Changing a nanobody one variant at a time against a UPF0033 domain protein

The patch of target that this binder covers is built from two helical stretches and a short loop. Much of it is nonpolar, including an exposed tryptophan, but glutamines, an arginine and an aspartate sit among the greasy residues. A binder here has to bury nonpolar side chains while giving the polar ones suitable partners. The target is a UPF0033 domain-containing protein from Piscirickettsiaceae, and the binder is a nanobody, a single antibody domain that makes contact mostly through three loops, CDR1, CDR2 and CDR3.

Target sequence: MTPTDNTDQNANPLFVDARGLKCPMPVIKLQQAIRQLKNGSEIASKTSRDTCQIIMACTDAGAPKDIESWCRVNRHTFLGCEPADDGYQCRIEVTL
Starting nanobody sequence: EVQLVESGGGLVQAGGSLRLSCVASGIGASVDLMAWYRQPPGNERDWVATILNGFILYADSVKGRFTVSRDNAKNTLYLQMNSLEPEDTATYYCWDINRDIWGQGTLVTVSS

Structure prediction before any mutation:
């Protein structure tokens, strides 16, 4: 039996929960998540992709600025933060 | 294989300054993704500062008084501590974030 060949199905962002955590932990958790994505240690798609998205749930008011600044220094794309029920969800696009 | 050794702690009067060093040794050692933490006597470790490549964050309690720097050629992370207060009394540790390795710490005592 041959697996179905679908090379563009992985639209699911990686979710990182940093709610309740204060500086520096949201940025550290983001860095650790990106490291794991680059190592391929998640239940990763078998497809080769150039980018992956991360959604970070945060409650610390300073986290969006820290994440944006960190993304700029590390050449990842900060797509923005939107309000959520109990904080923010920040979306990041990571180059793999 | 990588080891971290802190130094530079000591006794200093309030208002004084100290510079701590954290030397990373061993194959593959670097000081690119590091943090400083401190543990006051009888208390939990508190975050002081983090460096993630060219990105540096400080705890509010030390902002403007403490400065992180590094010398990549020597694999050494520094913490310059100015305007020290008795509340800064603690054992200071460096932490290699990705390797999850801690140094043994260096004691800073600030007398009033």
């Amino acid at each position: 039996m041959t697996p179905t060949d679908n090379t563009d199905q992985n639209a699911n962002p990686l979710f990182v929960d940093a709610r309740g955590l204060k500086c520096p932990m949201p940025v550290i958790k983001l860095q650790q998540a990106i490291r794991q994505l680059k190592n391929g240690s998640e239940i990763a798609s078998k497809t080769s992709r150039d980018t992956c998205q991360i959604i970070m749930a945060c409650t610390d008011a300073g986290a969006p600025k820290d994440i944006e600044s960190w993304c700029r220094v590390n050449r990842h794309t900060f797509l923005g933060c939107e309000p959520a029920d109990d904080g923010y969800q920040c979306r990041i696009e990571v180059t793999l | 294989e990588v080891q971290l050794v802190e130094s530079g702690g000591g006794l200093v009067q309030a208002g004084g300054s100290l510079r701590l060093s954290c030397v990373a040794s061993g194959i593959g050692a670097s000081v690119d993704l590091m943090a400083w933490y401190r543990q006051p006597p009888g208390n939990e470790r508190d975050w002081v500062a983090t460096i993630l490549n060219g990105f540096i964050l400080y705890a509010d309690s030390v902002k403007g008084r403490f400065t992180v720097s590094r010398d990549n050629a020597k694999n050494t992370l520094y913490l310059q501590m100015n305007s020290l207060e008795p509340e800064d009394t603690a054992t200071y540790y460096c932490w290699d974030i990705n390797r999850d390795i801690w140094g043994q710490g260096t004691l800073v005592t600030v007398s009033s």

Residues are numbered sequentially along each chain, not by an antibody scheme. Both the structures and the changes in binding come from a structure prediction model, and nothing here was measured in a lab.

In the starting model, CDR2 does much of the work. Binder Leu52 lies against target Val27 and Trp70, Phe55 against Ser69, Trp70 and Val73, and Leu57 against Pro24, while Asn53 hydrogen-bonds to Asn74. Leu33 in CDR1 touches Gln31. In CDR3, Ile97 meets Ile28, and Asn98 hydrogen-bonds to Gln31 and rests on Arg35. Framework Trp47 covers Cys23 and Pro24. This design is the first baseline, and each variant is compared with the baseline of its moment.

The first variant makes four CDR2 changes: Thr50 to Ser, Leu52 to Val, Gly54 to Ser and Leu57 to His. It is predicted to bind more weakly, so the baseline stays. Leu52 and Leu57 had supplied nonpolar contact with Val27, Trp70 and Pro24. The new side chains have no reliable modelled placement, but a smaller valine and a polar histidine probably offer less greasy surface. The four effects cannot be separated.

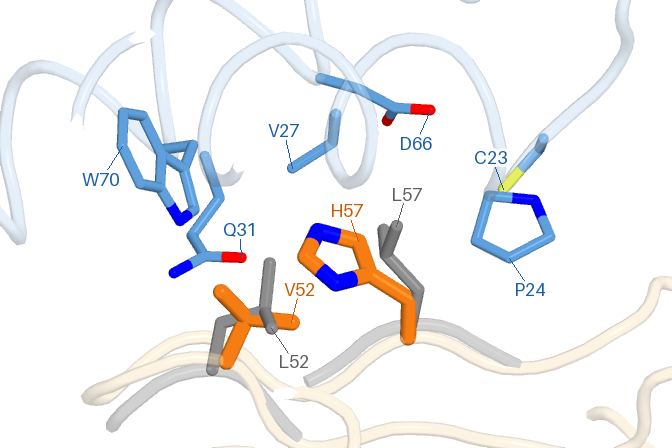
Leu57 to His and Leu52 to Val, with the old side chains gray, the new ones orange and target residues such as Pro24, Val27 and Trp70 blue; the variant is laid onto the earlier design's pose. The close-ups each come from a single predicted structure, whose polar contacts are dashed; only those that persist from model to model count as bonds in the text.

The second variant combines Leu52 to Phe, Asn53 to Leu and Gly54 to Met in CDR2 with Asn98 to Gln in CDR3. It too is predicted to bind more weakly and is set aside. Asn53 and Asn98 had both hydrogen-bonded to the target, to Asn74 and Gln31. Leucine's side chain cannot make such a bond, which may be part of the cost, although the new contacts are not modelled with confidence and no single change can be blamed.

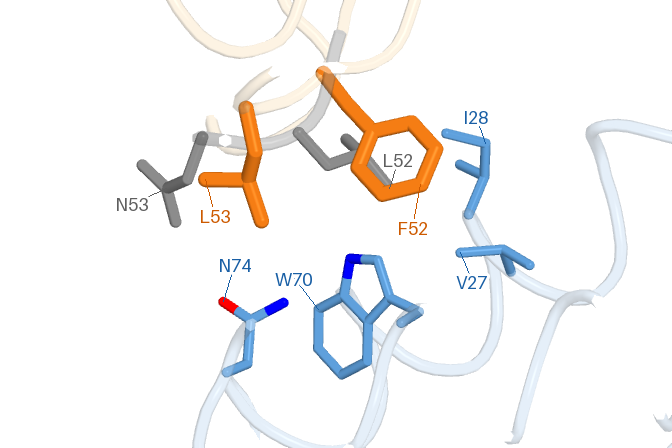
Leu52 to Phe and Asn53 to Leu, shown near target Val27, Ile28, Trp70 and Asn74.

Next, Asn53 in CDR2 becomes Asp, alone. This variant is predicted to bind more tightly and becomes the baseline. The contacts do not explain why: the hydrogen bond to Asn74 disappears, and Asp53 has no lasting target contact of its own. Elsewhere, Leu52 gains contact with Ile28 while Asn98 gives up its packing on Arg35.

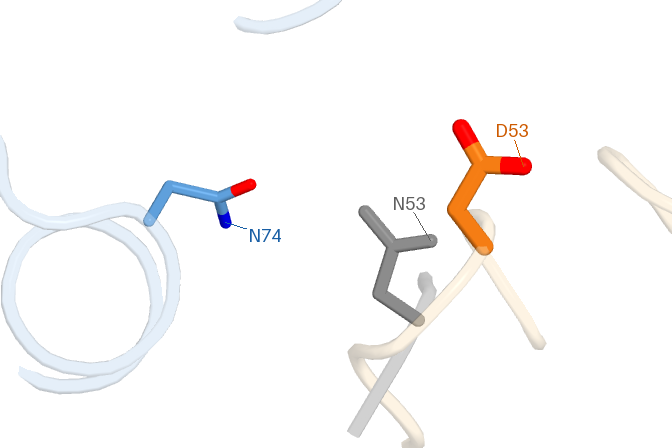
Asn53 to Asp, shown near target Asn74.

Leu57, also in CDR2, now changes to Arg. The result is predicted to bind more weakly, and the baseline is kept. Leu57 had rested on Pro24 and Asp66. Arg57 forms a salt bridge with Asp66, as opposite charges should, but its contact with Pro24 is gone. One charged pair perhaps does not repay the lost nonpolar packing.

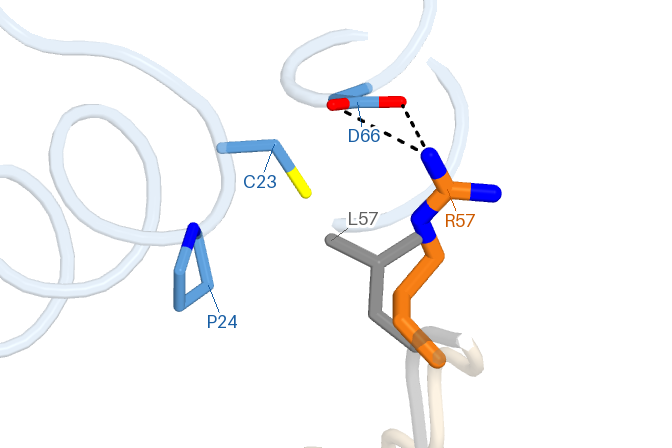
Leu57 to Arg, shown near target Cys23, Pro24 and Asp66.

Ile56 to Leu is a gentler change at the neighboring CDR2 position. Predicted binding is essentially unchanged, and the baseline stays as it was. Neither side chain has a lasting contact with the target, and the two are alike in size and greasiness, so a flat result is unsurprising.

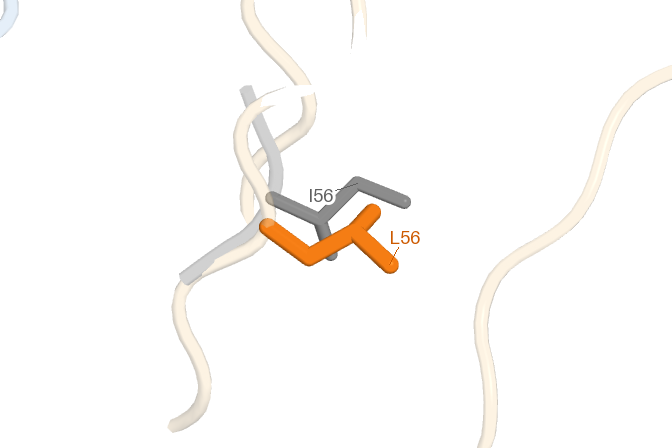
Ile56 to Leu, at a position with no target residue close enough to be drawn.

The following variant pairs Gly54 to Pro with Phe55 to Tyr, both in CDR2. It is predicted to bind much more weakly and is not carried forward. Gly54 only grazes Val73, but Phe55 is spread over Val27, Ser69, Trp70 and Val73. Tyrosine would bring a polar hydroxyl to this largely nonpolar spot, and proline is far more rigid than glycine. Either could hurt, and the uncertain placement of both leaves the question open.

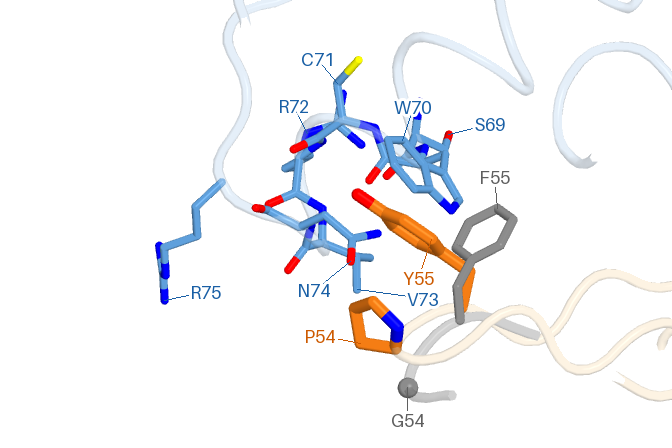
Phe55 to Tyr and Gly54 to Pro, laid onto the earlier design's pose near target Ser69, Trp70 and Val73.

Gly54 to Lys and Leu57 to Tyr come next, and this pair is also predicted to bind much more weakly. The baseline holds. A long, charged lysine is a poor match for nonpolar Val73, which Gly54 lightly touches, while Tyr57 replaces a leucine that met Pro24 and Asp66. Neither new side chain is placed with confidence, so the share of each is unknown.

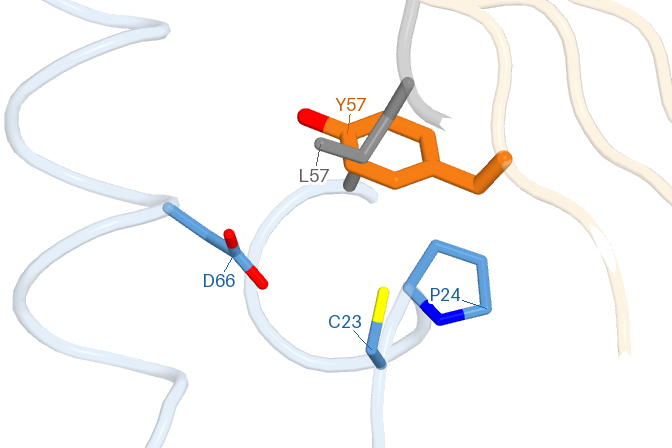
Leu57 to Tyr, shown near target Cys23, Pro24 and Asp66.

Attention moves to CDR3, where Trp95 becomes Phe, alone. The variant is predicted to bind much more weakly, and Trp95 stays. In the baseline this tryptophan covers Met25. Phenylalanine is still aromatic but smaller, and probably buries less nonpolar surface; its own contacts cannot be read reliably.

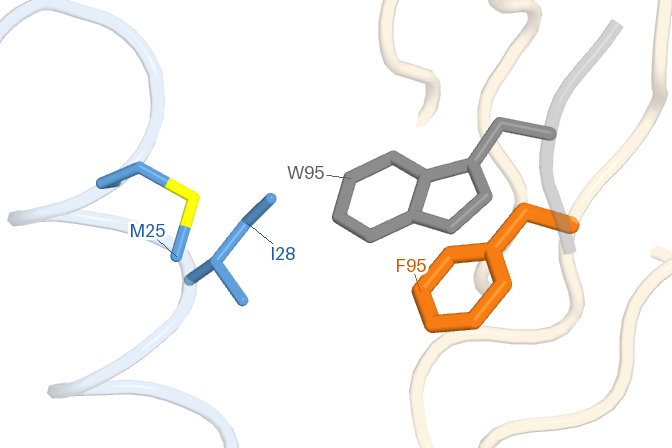
Trp95 to Phe, shown near target Met25 and Ile28.

The next variant spans all three loops: Leu33 to Ile, Gly54 to Pro, Phe55 to Tyr and Asn98 to Thr. It is predicted to bind much more weakly and is dropped. It repeats the earlier Pro54 and Tyr55 pair, with a similar outcome. Leu33 had touched Gln31, and Asn98 had lightly touched Gln32 and Arg35, but no new contact is confidently modelled. The added hydroxyl at position 55 remains a plausible problem, not an isolated one.

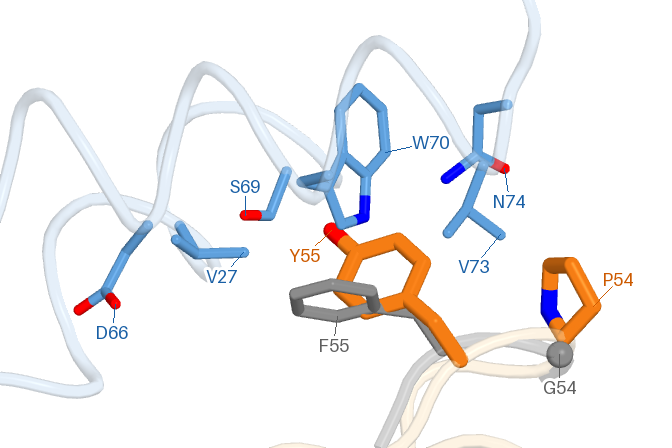
Phe55 to Tyr and Gly54 to Pro, laid onto the earlier design's pose near target Val27, Trp70 and Val73.

Another four-part variant has Leu33 to Tyr, Gly54 to Ser, Ile56 to Leu and Leu57 to Ile. It is predicted to bind more tightly, and all four changes enter the baseline. Tyr33 still touches Gln31, Ser54 still grazes Val73, and Leu56 still contacts nothing. Ile57 keeps Asp66 but trades Pro24 for Cys23. In CDR3, Trp95 reaches Ile28, the backbone of Ile97 hydrogen-bonds to Gln32, and Asn98 again rests on Arg35; Leu52 loses Ile28. The added CDR3 contacts may account for the gain, but which change brings them is unclear.

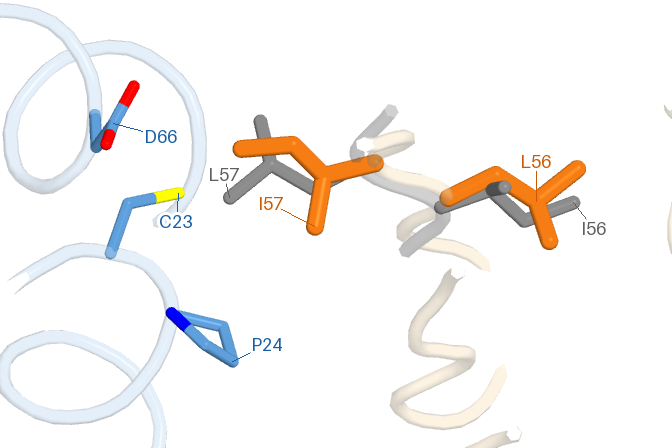
Leu57 to Ile and Ile56 to Leu, shown near target Cys23, Pro24 and Asp66.

From this new baseline, one variant takes Thr50 to Asn, Phe55 to Trp, Trp95 to Phe and Ile97 to Leu. It is predicted to bind much more weakly, and none of it is kept. Thr50, Trp95 and Ile97 had all met Ile28, and Phe55 had covered Val27, Ser69, Trp70 and Val73. Trp95 to Phe was already costly alone, so it may contribute here, but the other three cannot be judged separately.

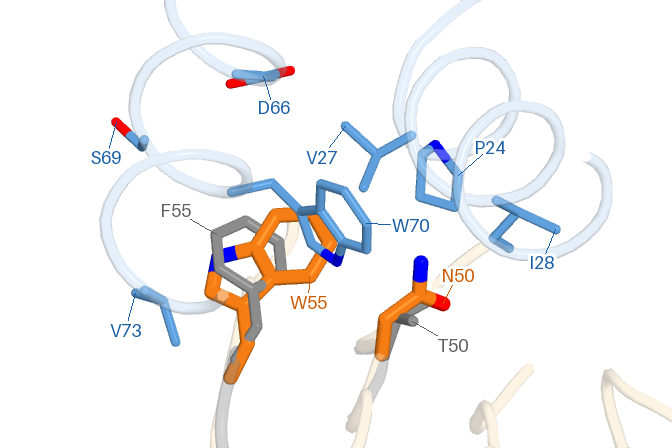
Phe55 to Trp and Thr50 to Asn, laid onto the earlier design's pose near target Pro24, Ile28, Trp70 and Val73.

Leu52 to Phe is then tried by itself. It is predicted to bind much more weakly, and leucine remains. Leu52 sits against Gln31 and Trp70. Phenylalanine is just as greasy, so its larger, flatter shape is the likelier difficulty, though its placement is not confident.

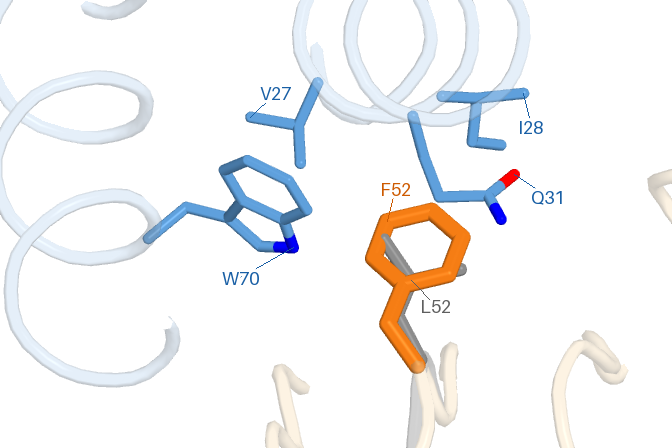
Leu52 to Phe, shown near target Val27, Ile28, Gln31 and Trp70.

The same change returns in company: Thr50 to Phe, Leu52 to Phe, Ile57 to Leu and Trp95 to Phe. This variant is also predicted to bind much more weakly and leaves the baseline alone. The phenylalanines at 52 and 95 each did badly alone, which may be enough to explain the result. What Phe50 or Leu57 adds cannot be told.

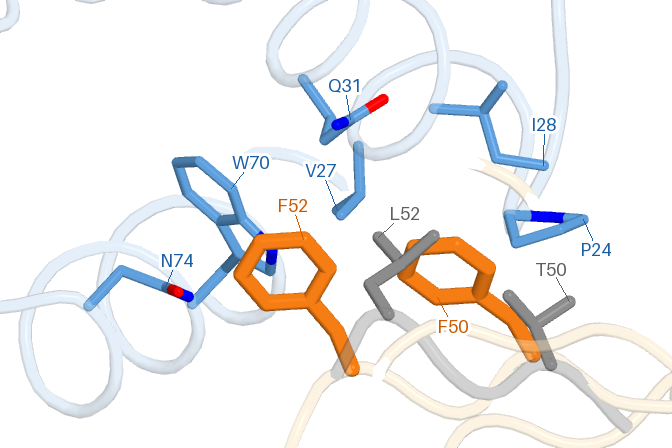
Leu52 to Phe and Thr50 to Phe, shown near target Pro24, Val27, Ile28 and Trp70.

Ile57 to Met is a single change in CDR2. It is predicted to bind more tightly and joins the baseline. Ile57 had touched Cys23 and Asp66; Met57 reaches Pro24, Val27 and Asp66. Methionine's longer, flexible and still nonpolar chain plausibly suits this stretch, even though Phe55 loses its contact with Val27.

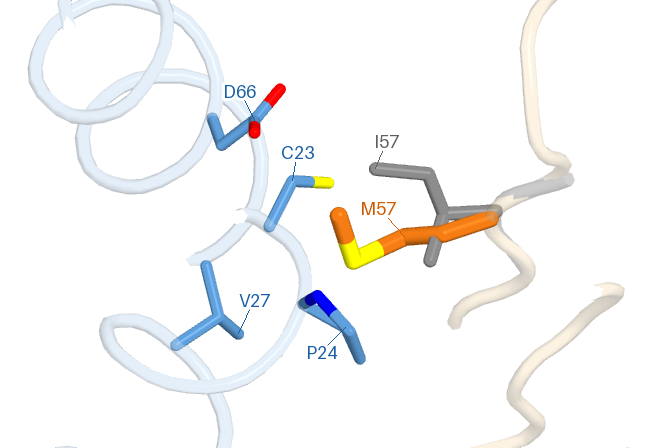
Ile57 to Met, shown near target Cys23, Pro24, Val27 and Asp66.

With Met57 in place, Leu52 to Phe is tested again. It is still predicted to bind much more weakly, so Leu52 stays. This time the ring is placed, against Val27 and Trp70, where leucine had touched only Trp70. The contacts alone therefore do not explain the loss; a ring too bulky for the space is one possibility.

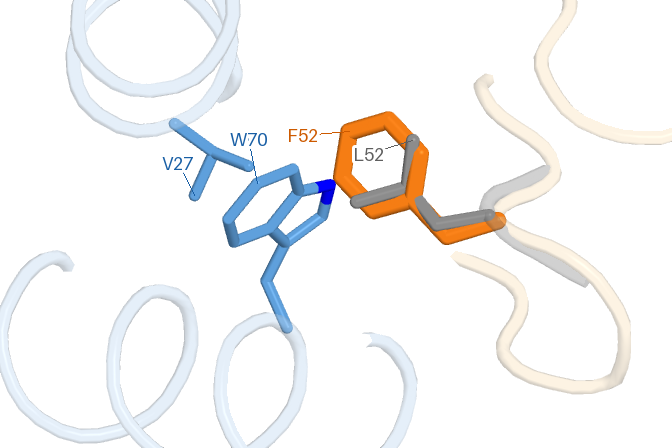
Leu52 to Phe, with the old binder laid onto the new pose near target Val27 and Trp70.

Tyr33 to Asn in CDR1 is now paired with Ile97 to Phe in CDR3. The pair is predicted to bind more tightly, and both changes are carried forward. Asn33 replaces tyrosine's packing on Gln31 with a hydrogen bond, a natural match between two polar side chains. Phe97 keeps the contact with Ile28 and the backbone hydrogen bond to Gln32. Thr50 gains Pro24, and Leu52 gains Val27 and Ile28, while Asn98 leaves Arg35. The pair shares the credit.

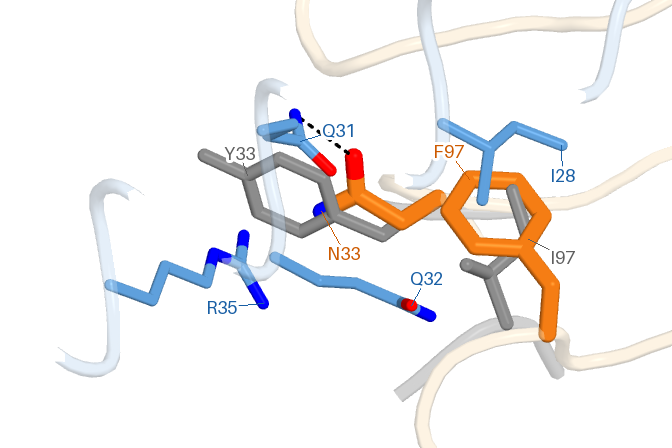
Ile97 to Phe and Tyr33 to Asn, shown near target Ile28, Gln31, Gln32 and Arg35.

That last baseline is the best design overall, predicted to bind much more tightly than the starting nanobody. It carries Asn33, Asp53, Ser54, Leu56, Met57 and Phe97.

Final nanobody sequence: EVQLVESGGGLVQAGGSLRLSCVASGIGASVDNMAWYRQPPGNERDWVATILDSFLMYADSVKGRFTVSRDNAKNTLYLQMNSLEPEDTATYYCWDFNRDIWGQGTLVTVSS

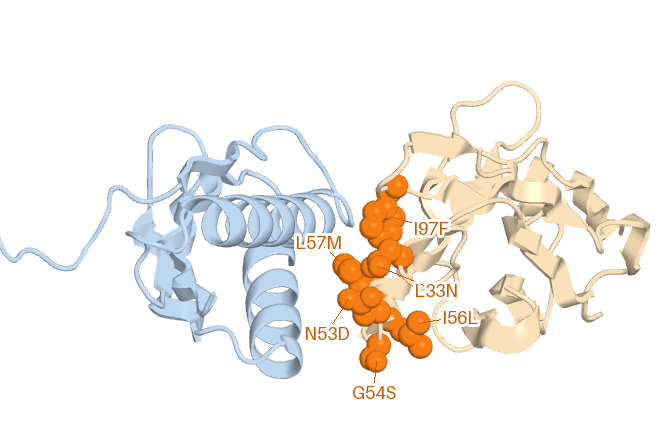
The whole final complex, with the target pale blue, the binder pale orange and the side chains that differ from the start shown as orange spheres.

What this target wants, as far as the predictions favor anything, is a nonpolar core with polar partners for its glutamines. Position 52 favors leucine, which meets Val27, Ile28, Gln31 and Trp70; phenylalanine there is costly even alone. Position 95 favors tryptophan, against Met25, and phenylalanine is again a poor substitute. Position 57 favors a flexible nonpolar chain such as methionine, over Pro24, Val27 and Asp66. A charge pair with Asp66 is not enough by itself, as arginine shows.

Position 55 appears to want phenylalanine against Ser69, Trp70 and Val73, but tyrosine and tryptophan were tried only alongside other changes. Position 54 is best kept small: serine is accepted in the final design, whereas proline, lysine and methionine appear only in weaker combinations. Trp47, over Cys23 and Pro24, and Thr50, on Pro24, also belong to the interface, though Trp47 was never varied and Thr50 never alone.

For the polar residues, Asn33 and Asp53 both hydrogen-bond to Gln31 in the final model, and Asn98 and the backbone of Phe97 to Gln32. Asp53 is favored on its own evidence, even if its contacts at first gave no reason. Asn33 and Phe97 arrived together, so their separate worth is unsettled. The broad advice is to keep the greasy contacts well fitted, not simply larger, and to add polar groups where a glutamine can answer them.